The target was an NTR domain-containing protein from Cotesia, possibly a single domain of it, and the binder was an 81-residue minibinder with three helices. All structures and effects on binding here are a prediction model's estimates, and none was measured.

Target sequence: MIRFVFLLTLSLATIYEANACSCAAFPLQQLFCESDFVIKMKIEDILKNEQSPYLMYKVNVLETYKASDAAKTALKNELVATNPESGICGLMYQRDDVVVVGGTVTNGLSHISLCELHIENAKKIAAKETNLRENYIKSCVSVV

Starting binder sequence: SIKKIFKKNTIKFFKIFFKIIYLKKNIKKKEDFDDPDAYYKYMYKVQKKIQKLRKINRILFKILVKMVDLFSDEELLEILQ

Folding the sequences together gives this model.
Amino acid sequence: MIRFVFLLTLSLATIYEANACSCAAFPLQQLFCESDFVIKMKIEDILKNEQSPYLMYKVNVLETYKASDAAKTALKNELVATNPESGICGLMYQRDDVVVVGGTVTNGLSHISLCELHIENAKKIAAKETNLRENYIKSCVSVV
Amino acid sequence: SIKKIFKKNTIKFFKIFFKIIYLKKNIKKKEDFDDPDAYYKYMYKVQKKIQKLRKINRILFKILVKMVDLFSDEELLEILQ
């Protein structure tokens, strides 16, 4: 009994922490408004550099729903960065994935994460396209 | 003693586990930063710290699973209380 409970407790603790990107839950409306860009993109290539802290995706931008001036400039190189593992909030995509993401531009770098806007399921993307194209931007309000 | 080592490693495992949970629950939000670059540098650092702690606990898990076989159930009750 004690041996089984001990081993089960250790195993459950290990499993719990392994899936450990922790984000506040926000509605898509808020995530859209907080993003510097929101795009539909296709993953063309996955670029990993052992000296970089980021996983880089080479992308084809299929549609732009929102972009600040800085984001328009940053996205010209067709590169999008994320953290290299899902356990540190990286977005893990494969070549040919078509997704909608929102992110932030810092020092010319376009960055995405599990804690920002992301929609991967094609049916969910289609269901949200009117909001992405037209409605979300109308209700963006500055927080004081 | 081997019993002391087992108890010490068990305590360390759970201290690290709770530290991971504490760090996750106390992650600052994007709106808490005036500079988006500061937010992304913070997020990278705190998530790397969590990853490092996870790696240590994986090693401790493997050690504890092997060590638990060295003790009877009565000995385990004594050590873990």
């Amino acid at each position: 009994m004690i041996r089984f409970v001990f081993l089960l407790t250790l195993s459950l603790a290990t499993i719990y922490e392994a899936n450990a990107c922790s984000c506040a839950a926000f509605p898509l409306q808020q995530l859209f408004c907080e993003s510097d860009f929101v795009i539909k993109m296709k993953i063309e290539d996955i670029l990993k550099n052992e000296q970089s802290p980021y996983l880089m995706y080479k992308v084809n931008v299929l549609e732009t729903y929102k972009a600040s001036d800085a984001a328009k400039t940053a996205l010209k190189n067709e590169l999008v960065a994320t953290n290299p593992e899902s356990g540190i909030c990286g977005l893990m995509y494969q070549r040919d994935d078509v997704v909608v993401v929102g992110g932030t531009v810092t020092n010319g770098l376009s960055h995405i994460s599990l804690c920002e806007l992301h929609i991967e399921n094609a049916k969910k993307i289609a269901a949200k396209e009117t909001n992405l194209r037209e409605n979300y931007i109308k209700s963006c309000v500055s927080v004081v | 003693s081997i019993k002391k080592i087992f108890k010490k490693n068990t305590i360390k495992f759970f201290k690290i586990f709770f530290k991971i949970i504490y760090l996750k629950k106390n992650i600052k939000k994007k709106e808490d930063f005036d500079d988006p670059d500061a937010y992304y540098k913070y997020m990278y650092k705190v998530q790397k710290k969590i990853q490092k702690l996870r790696k240590i606990n994986r090693i401790l898990f493997k050690i504890l699973v092997k060590m638990v076989d060295l003790f009877s159930d009565e000995e385990l009750l004594e050590i873990l209380q």

The binder lay along the target's N-terminal helix. From its first helix, F6, T10, F13, F14, F17, I20 and I21 covered the stretch from target F6 to E17. Binder F61, L64 and V68, in the second helix, met target F6, L7 and L10. The third helix enclosed target I2 and R3, with binder D73 forming a salt bridge to R3. Toward the other end, binder K24, Y44, Q47 and Q51 reached target loop residues A20, P53, I88 and E85, respectively. Every change below was made in the binder.

## Variant 1: F13I

F13I, in the first helix, was predicted to diminish binding. The phenylalanine had rested against target L10 and A13, and with isoleucine the model could not place the binder reliably. A shorter, branched side chain may cover this nonpolar surface less well than a ring.

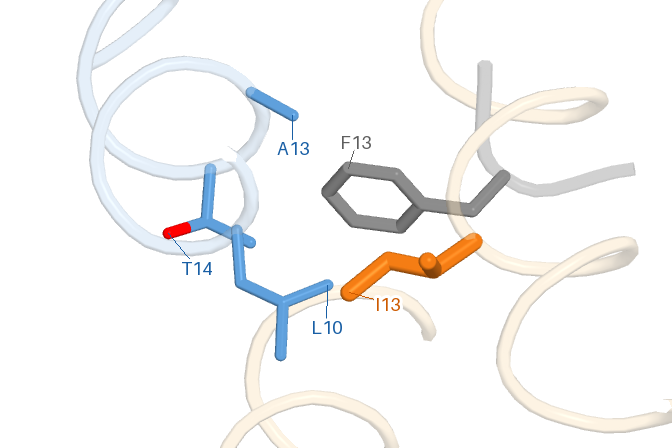
F13I beside target L10, A13 and T14, with the old side chain in gray, the new one in orange and target residues in blue. These views use one predicted model apiece and draw its polar contacts as dashes; the text follows the consensus of the predictions, so the two can differ.

## Variant 2: L77A

L77A, in the third helix, left the modelled interaction about as strong as before. Leucine had leaned on target I2, which alanine only grazed, and binder Y44 lost contact with target P53. Binder D73 and L76 still met I2, perhaps making the leucine dispensable.

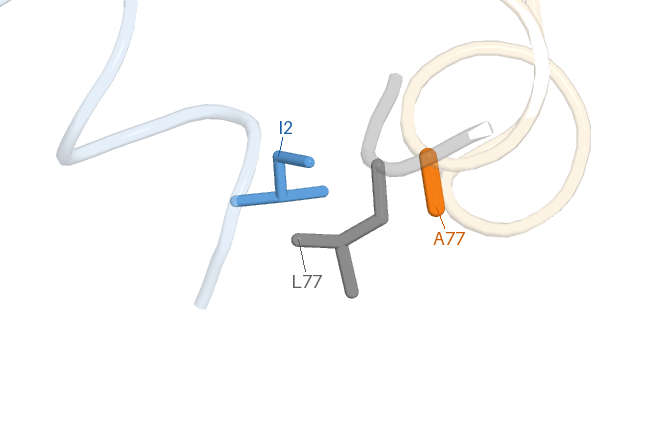
L77A next to target I2.

## Variant 3: V68S

V68S, late in the second helix, was computed to be neutral. Serine kept valine's backbone hydrogen bond to target R3 and its contact with target F6, but no longer reached target L7. Binder Q51 also lost its hydrogen bond to target E85. A backbone bond needs no particular side chain, which may explain the tolerance.

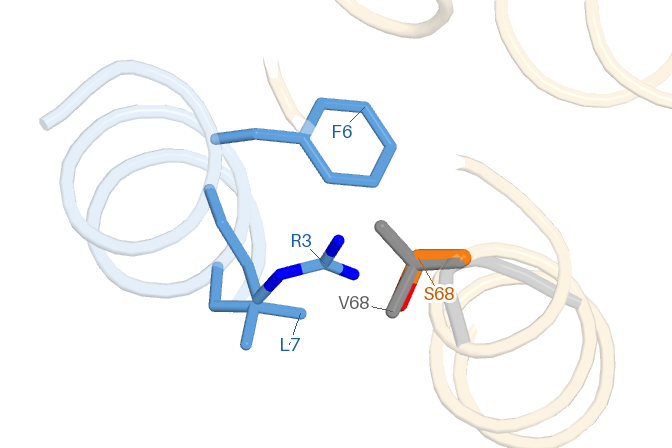
V68S with target R3, F6 and L7, the old binder laid onto the new pose.

## Variant 4: K29F

With K29F, in the loop after the first helix, the binder was about as likely to bind, by the model. Lysine had no consistent partner, and the ring merely brushed target S22, apparently finding little to bury itself against. Elsewhere, binder K24 gained a salt bridge to target E17 and binder L64 reached target F6, while binder F13 left target A13.

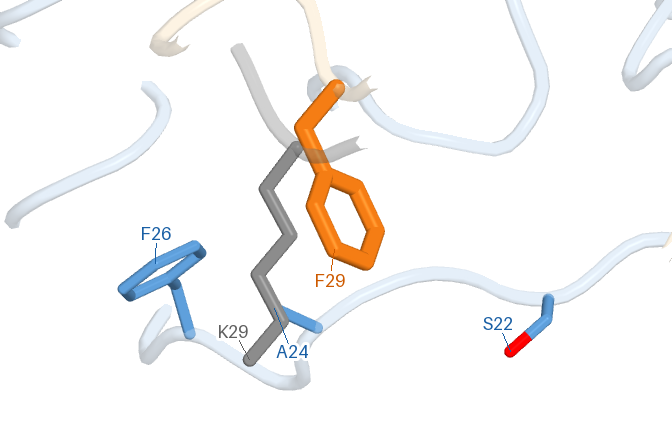
K29F near target S22, A24 and F26.

## Variant 5: I20P

I20P was computed to be unfavorable. Isoleucine had lain against target E17, and the proline variant had no dependable placement. Proline lacks the amide hydrogen needed for helical hydrogen bonding, so it probably distorted the first helix, which carried much of the interface.

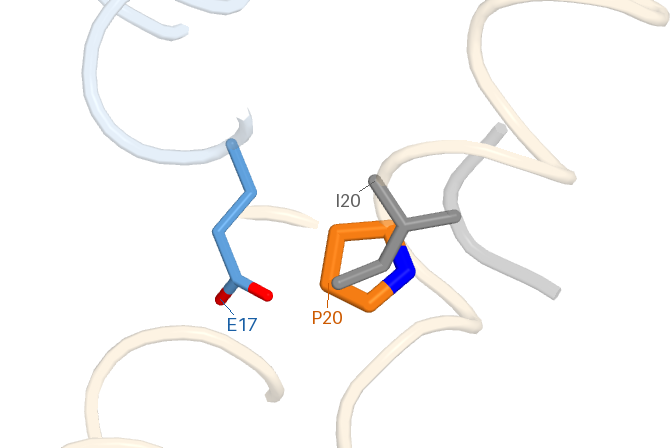
I20P by target E17, the variant laid onto the earlier design's pose.

## Variant 6: Q47D

Q47D, in the second helix, made no real difference to predicted binding. Glutamine had touched target I88, whereas aspartate hydrogen-bonded to the side chain and backbone of target S86, and the binder settled in a different position. Binder D37 gained a salt bridge to target R95, and binder Y40 met target I46 and L55. Contacts with target A20 and P53 and the hydrogen bond to target E85 were lost, so gains and losses may have cancelled.

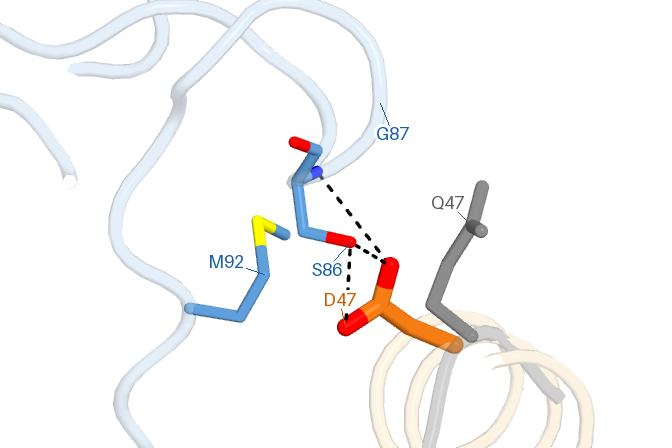
Q47D with target S86, G87 and M92, the old binder laid onto the new pose.

## Variant 7: F61S

F61S, in the second helix, was neither superior nor inferior by the score. The ring's contact with target L10 gave way to a faint one between serine and target T14, and binder L64 picked up target F6. Binder F13, F14 and L64 still surrounded L10, which may have cushioned the loss.

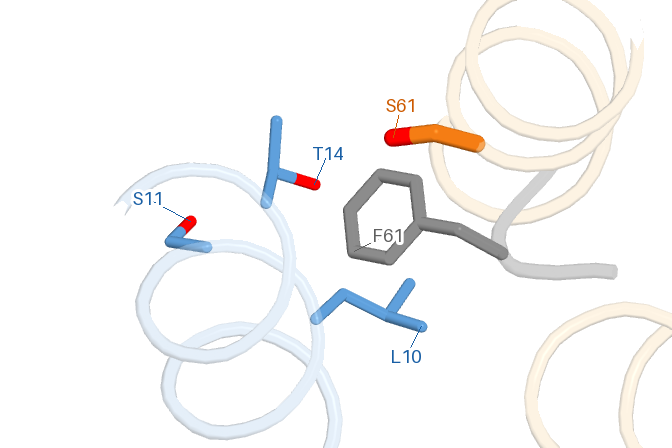
F61S near target L10, S11 and T14.

## Variant 8: K24Q, Q47N and V68L

Together, K24Q, Q47N and V68L were computed to have little effect. Position 24 went from touching target A20 to skimming target E17, and asparagine at 47 met target I88 as glutamine had. Leucine at 68 kept valine's contacts and added a side-chain contact with target R3. The individual effects could not be separated.

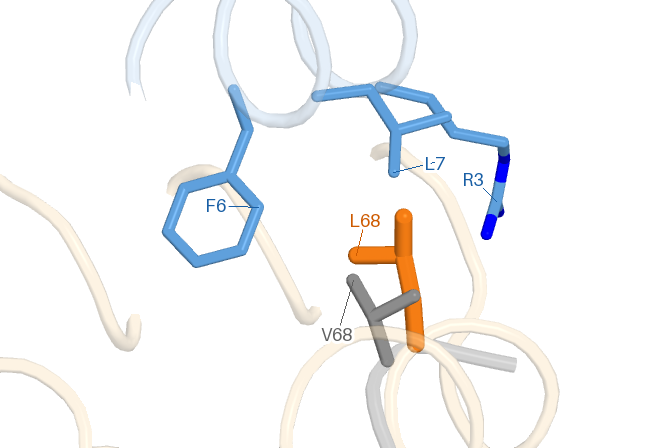
V68L with target R3, F6 and L7.

## Variant 9: L77F

Predicted binding held level with L77F. Although larger than leucine, phenylalanine made only glancing contact with target I2. Since alanine had fared similarly, this position seemed to contribute little.

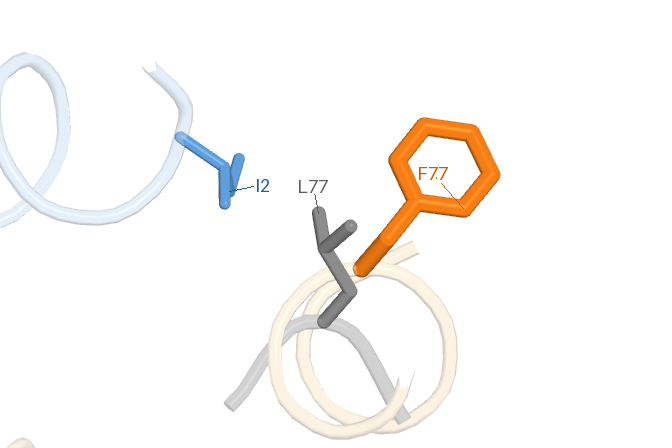
L77F next to target I2.

## Variant 10: R58K

R58K, in the second helix, left the score essentially unchanged. Neither side chain engaged the target consistently, and the positive charge was preserved. The starting sequence remained the best design so far.

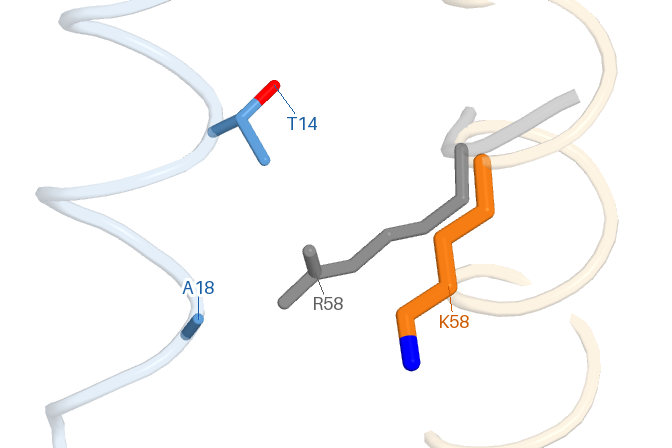
R58K near target T14 and A18.

## Variant 11: Q47I

Q47I was predicted to boost binding greatly. Where glutamine had reached only target I88, isoleucine nestled among target P53, Y54, N83, P84 and I88. These loop residues offer a largely nonpolar pocket, which a hydrophobic side chain probably suits better than glutamine, asparagine or aspartate.

Binder K24 left target A20 for a hydrogen bond to the backbone of target A18 and a salt bridge to target E85, and binder F13 gained target T14. Binder I20 lost target E17, and binder Q51 lost its hydrogen bond to E85. Q47I was carried forward as the best design so far.

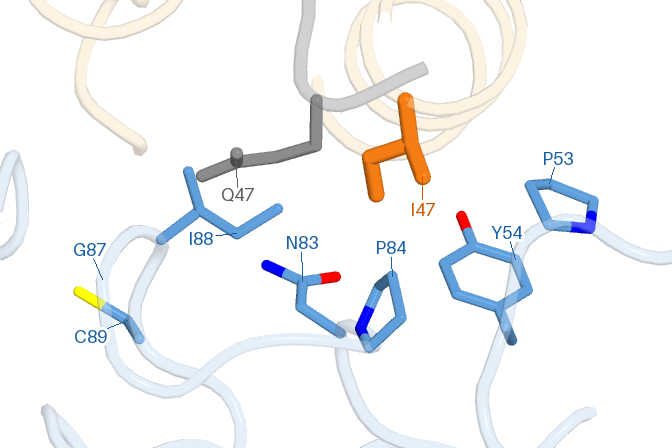
Q47I among target P53, Y54, N83, P84, G87, I88 and C89.

## Variant 12: Y44F

With Y44F, in the second helix, the modelled interaction got much weaker than in the Q47I design. The change removed only a hydroxyl, and both rings rested on target P53. Farther away, binder F13 and F61 lost contact with target T14. These small differences did not account for so large a drop, and tyrosine was retained.

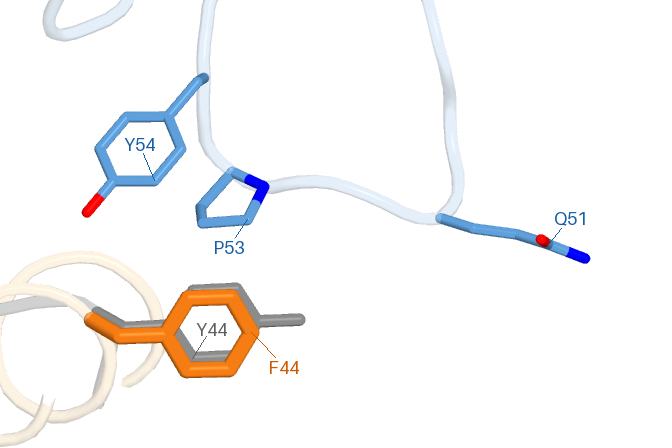
Y44F beside target Q51, P53 and Y54.

## Variant 13: K24M

K24M, near the end of the first helix, made the design more likely to bind, by the model. Lysine had touched target I88 and made polar bonds to target A18 and E85. Methionine gave up those bonds and lay against target E17, A20, G87 and I88. Burying a flexible, uncharged side chain there may have been worth more than the salt bridge.

Binder I20 and I21 gained contact with target E17, and binder K25 hydrogen-bonded to the backbone of target A20. Links to target T14, T104 and T106 from binder F13, K30 and D37, respectively, were lost. The best design so far now carried Q47I and K24M.

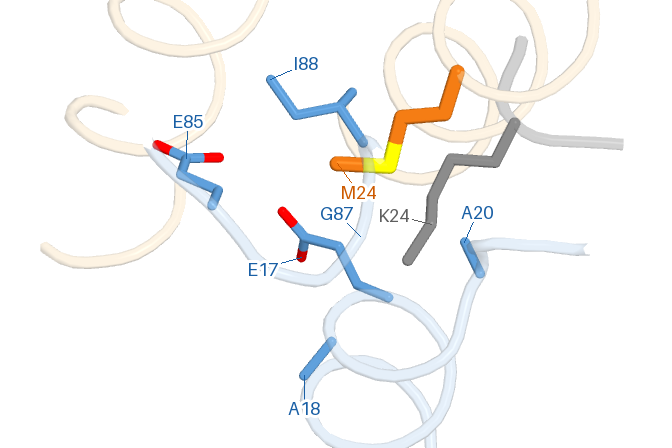
K24M with target E17, A18, A20, E85, G87 and I88.

## Variant 14: V68T

Adding V68T was computed to be neither favorable nor unfavorable. Like serine earlier, threonine kept the backbone hydrogen bond to target R3 and the contact with target F6 while losing target L7. Binder V65 took up L7, possibly compensating. The change was not kept.

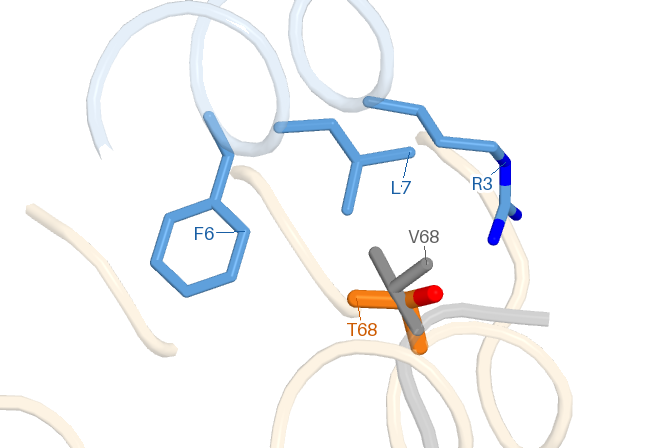
V68T with target R3, F6 and L7.

## Variant 15: F17M, I47Q and L80D

The combination of F17M, I47Q and L80D was far inferior by the score. Binder F17 had covered target A13 and Y16, binder I47 had filled the loop pocket, and binder L80 had touched target F6. Afterward the model found no trustworthy arrangement of the complex. Undoing Q47I plausibly hurt, as might a charge beside the target's aromatic ring, but the loss could not be assigned to any single change.

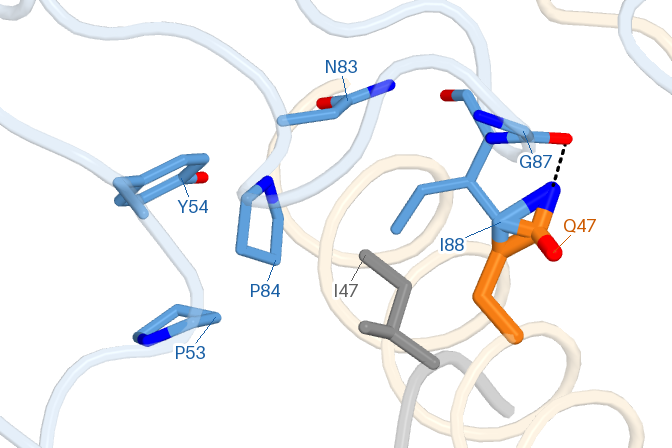
I47Q among target P53, Y54, N83, P84, G87 and I88.

## Variant 16: F17H, Y44F and V68T

With F17H, Y44F and V68T together, the modelled interaction got stronger than in the design carrying Q47I and K24M. Histidine at 17 kept target A13, left target Y16, and both touched and hydrogen-bonded to target E17. At 44, the ring stayed on target P53 and exchanged target S52 for Q51. Threonine at 68 again ceded target L7 to binder V65. Binder F13, R54 and F61 lost nonpolar contacts with target A13, E17 and T14, respectively.

A ring that can donate a hydrogen bond is a reasonable partner for glutamate, but F17H was never tried alone. By itself V68T had been neutral, and Y44F had been computed to be strongly unfavorable before K24M was present. The gain therefore belonged to the combination, which was kept.

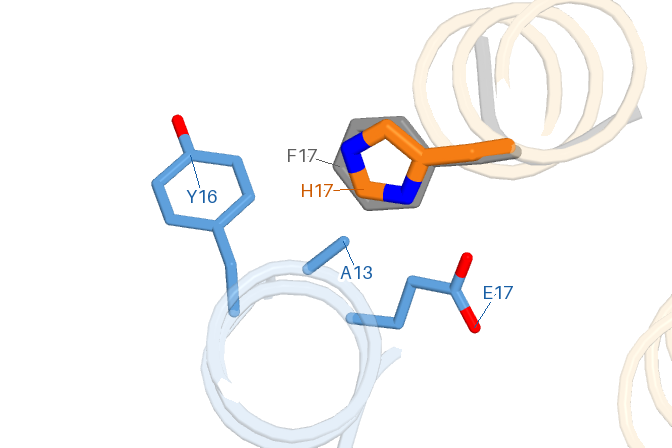
F17H beside target A13, Y16 and E17.

## The final design

The best design overall carried F17H, K24M, Y44F, Q47I and V68T. It was predicted to bind far better than the start, and its interface was modelled with confidence.

Final binder sequence: SIKKIFKKNTIKFFKIHFKIIYLMKNIKKKEDFDDPDAYYKYMFKVIKKIQKLRKINRILFKILVKMTDLFSDEELLEILQ

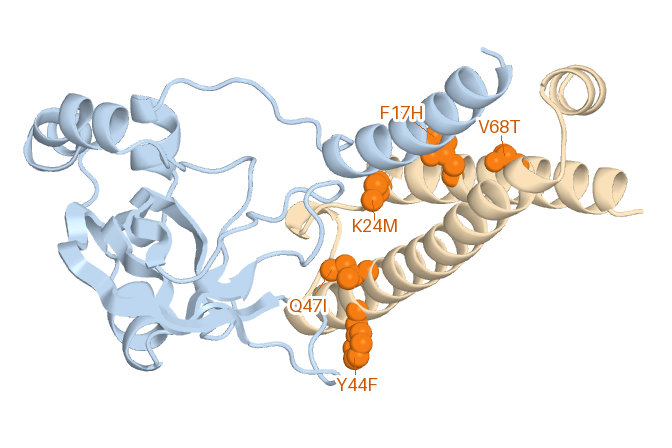
The whole final complex, with the target in pale blue, the binder in pale orange and side chains that differ from the start as orange spheres.

## What this target wants

The predictions favor a binder that covers the target's N-terminal helix and reaches into the neighboring loops. The clearest preference is for a hydrophobic side chain, here isoleucine, at binder position 47, against target P53, Y54, P84 and I88. Methionine is favored over lysine at binder 24, beside target A20, G87 and I88.

Along the helix, the predictions favor phenylalanine at binder 13, against target L10. Target E17 pairs with binder H17 and R54, though histidine is supported only in combination. Binder F6, T10, F14, L64 and L80 cover target F6 and L10, and binder D73 pairs with target R3, but none of these was varied alone. Binder positions 29, 58, 61, 68 and 77 tolerated the substitutions tried.

The predictions argue against proline at binder 20, isoleucine at 13, and a return to a polar residue at 47. They also call for care at 44, where phenylalanine was strongly disfavored as a single change yet was part of the best combination.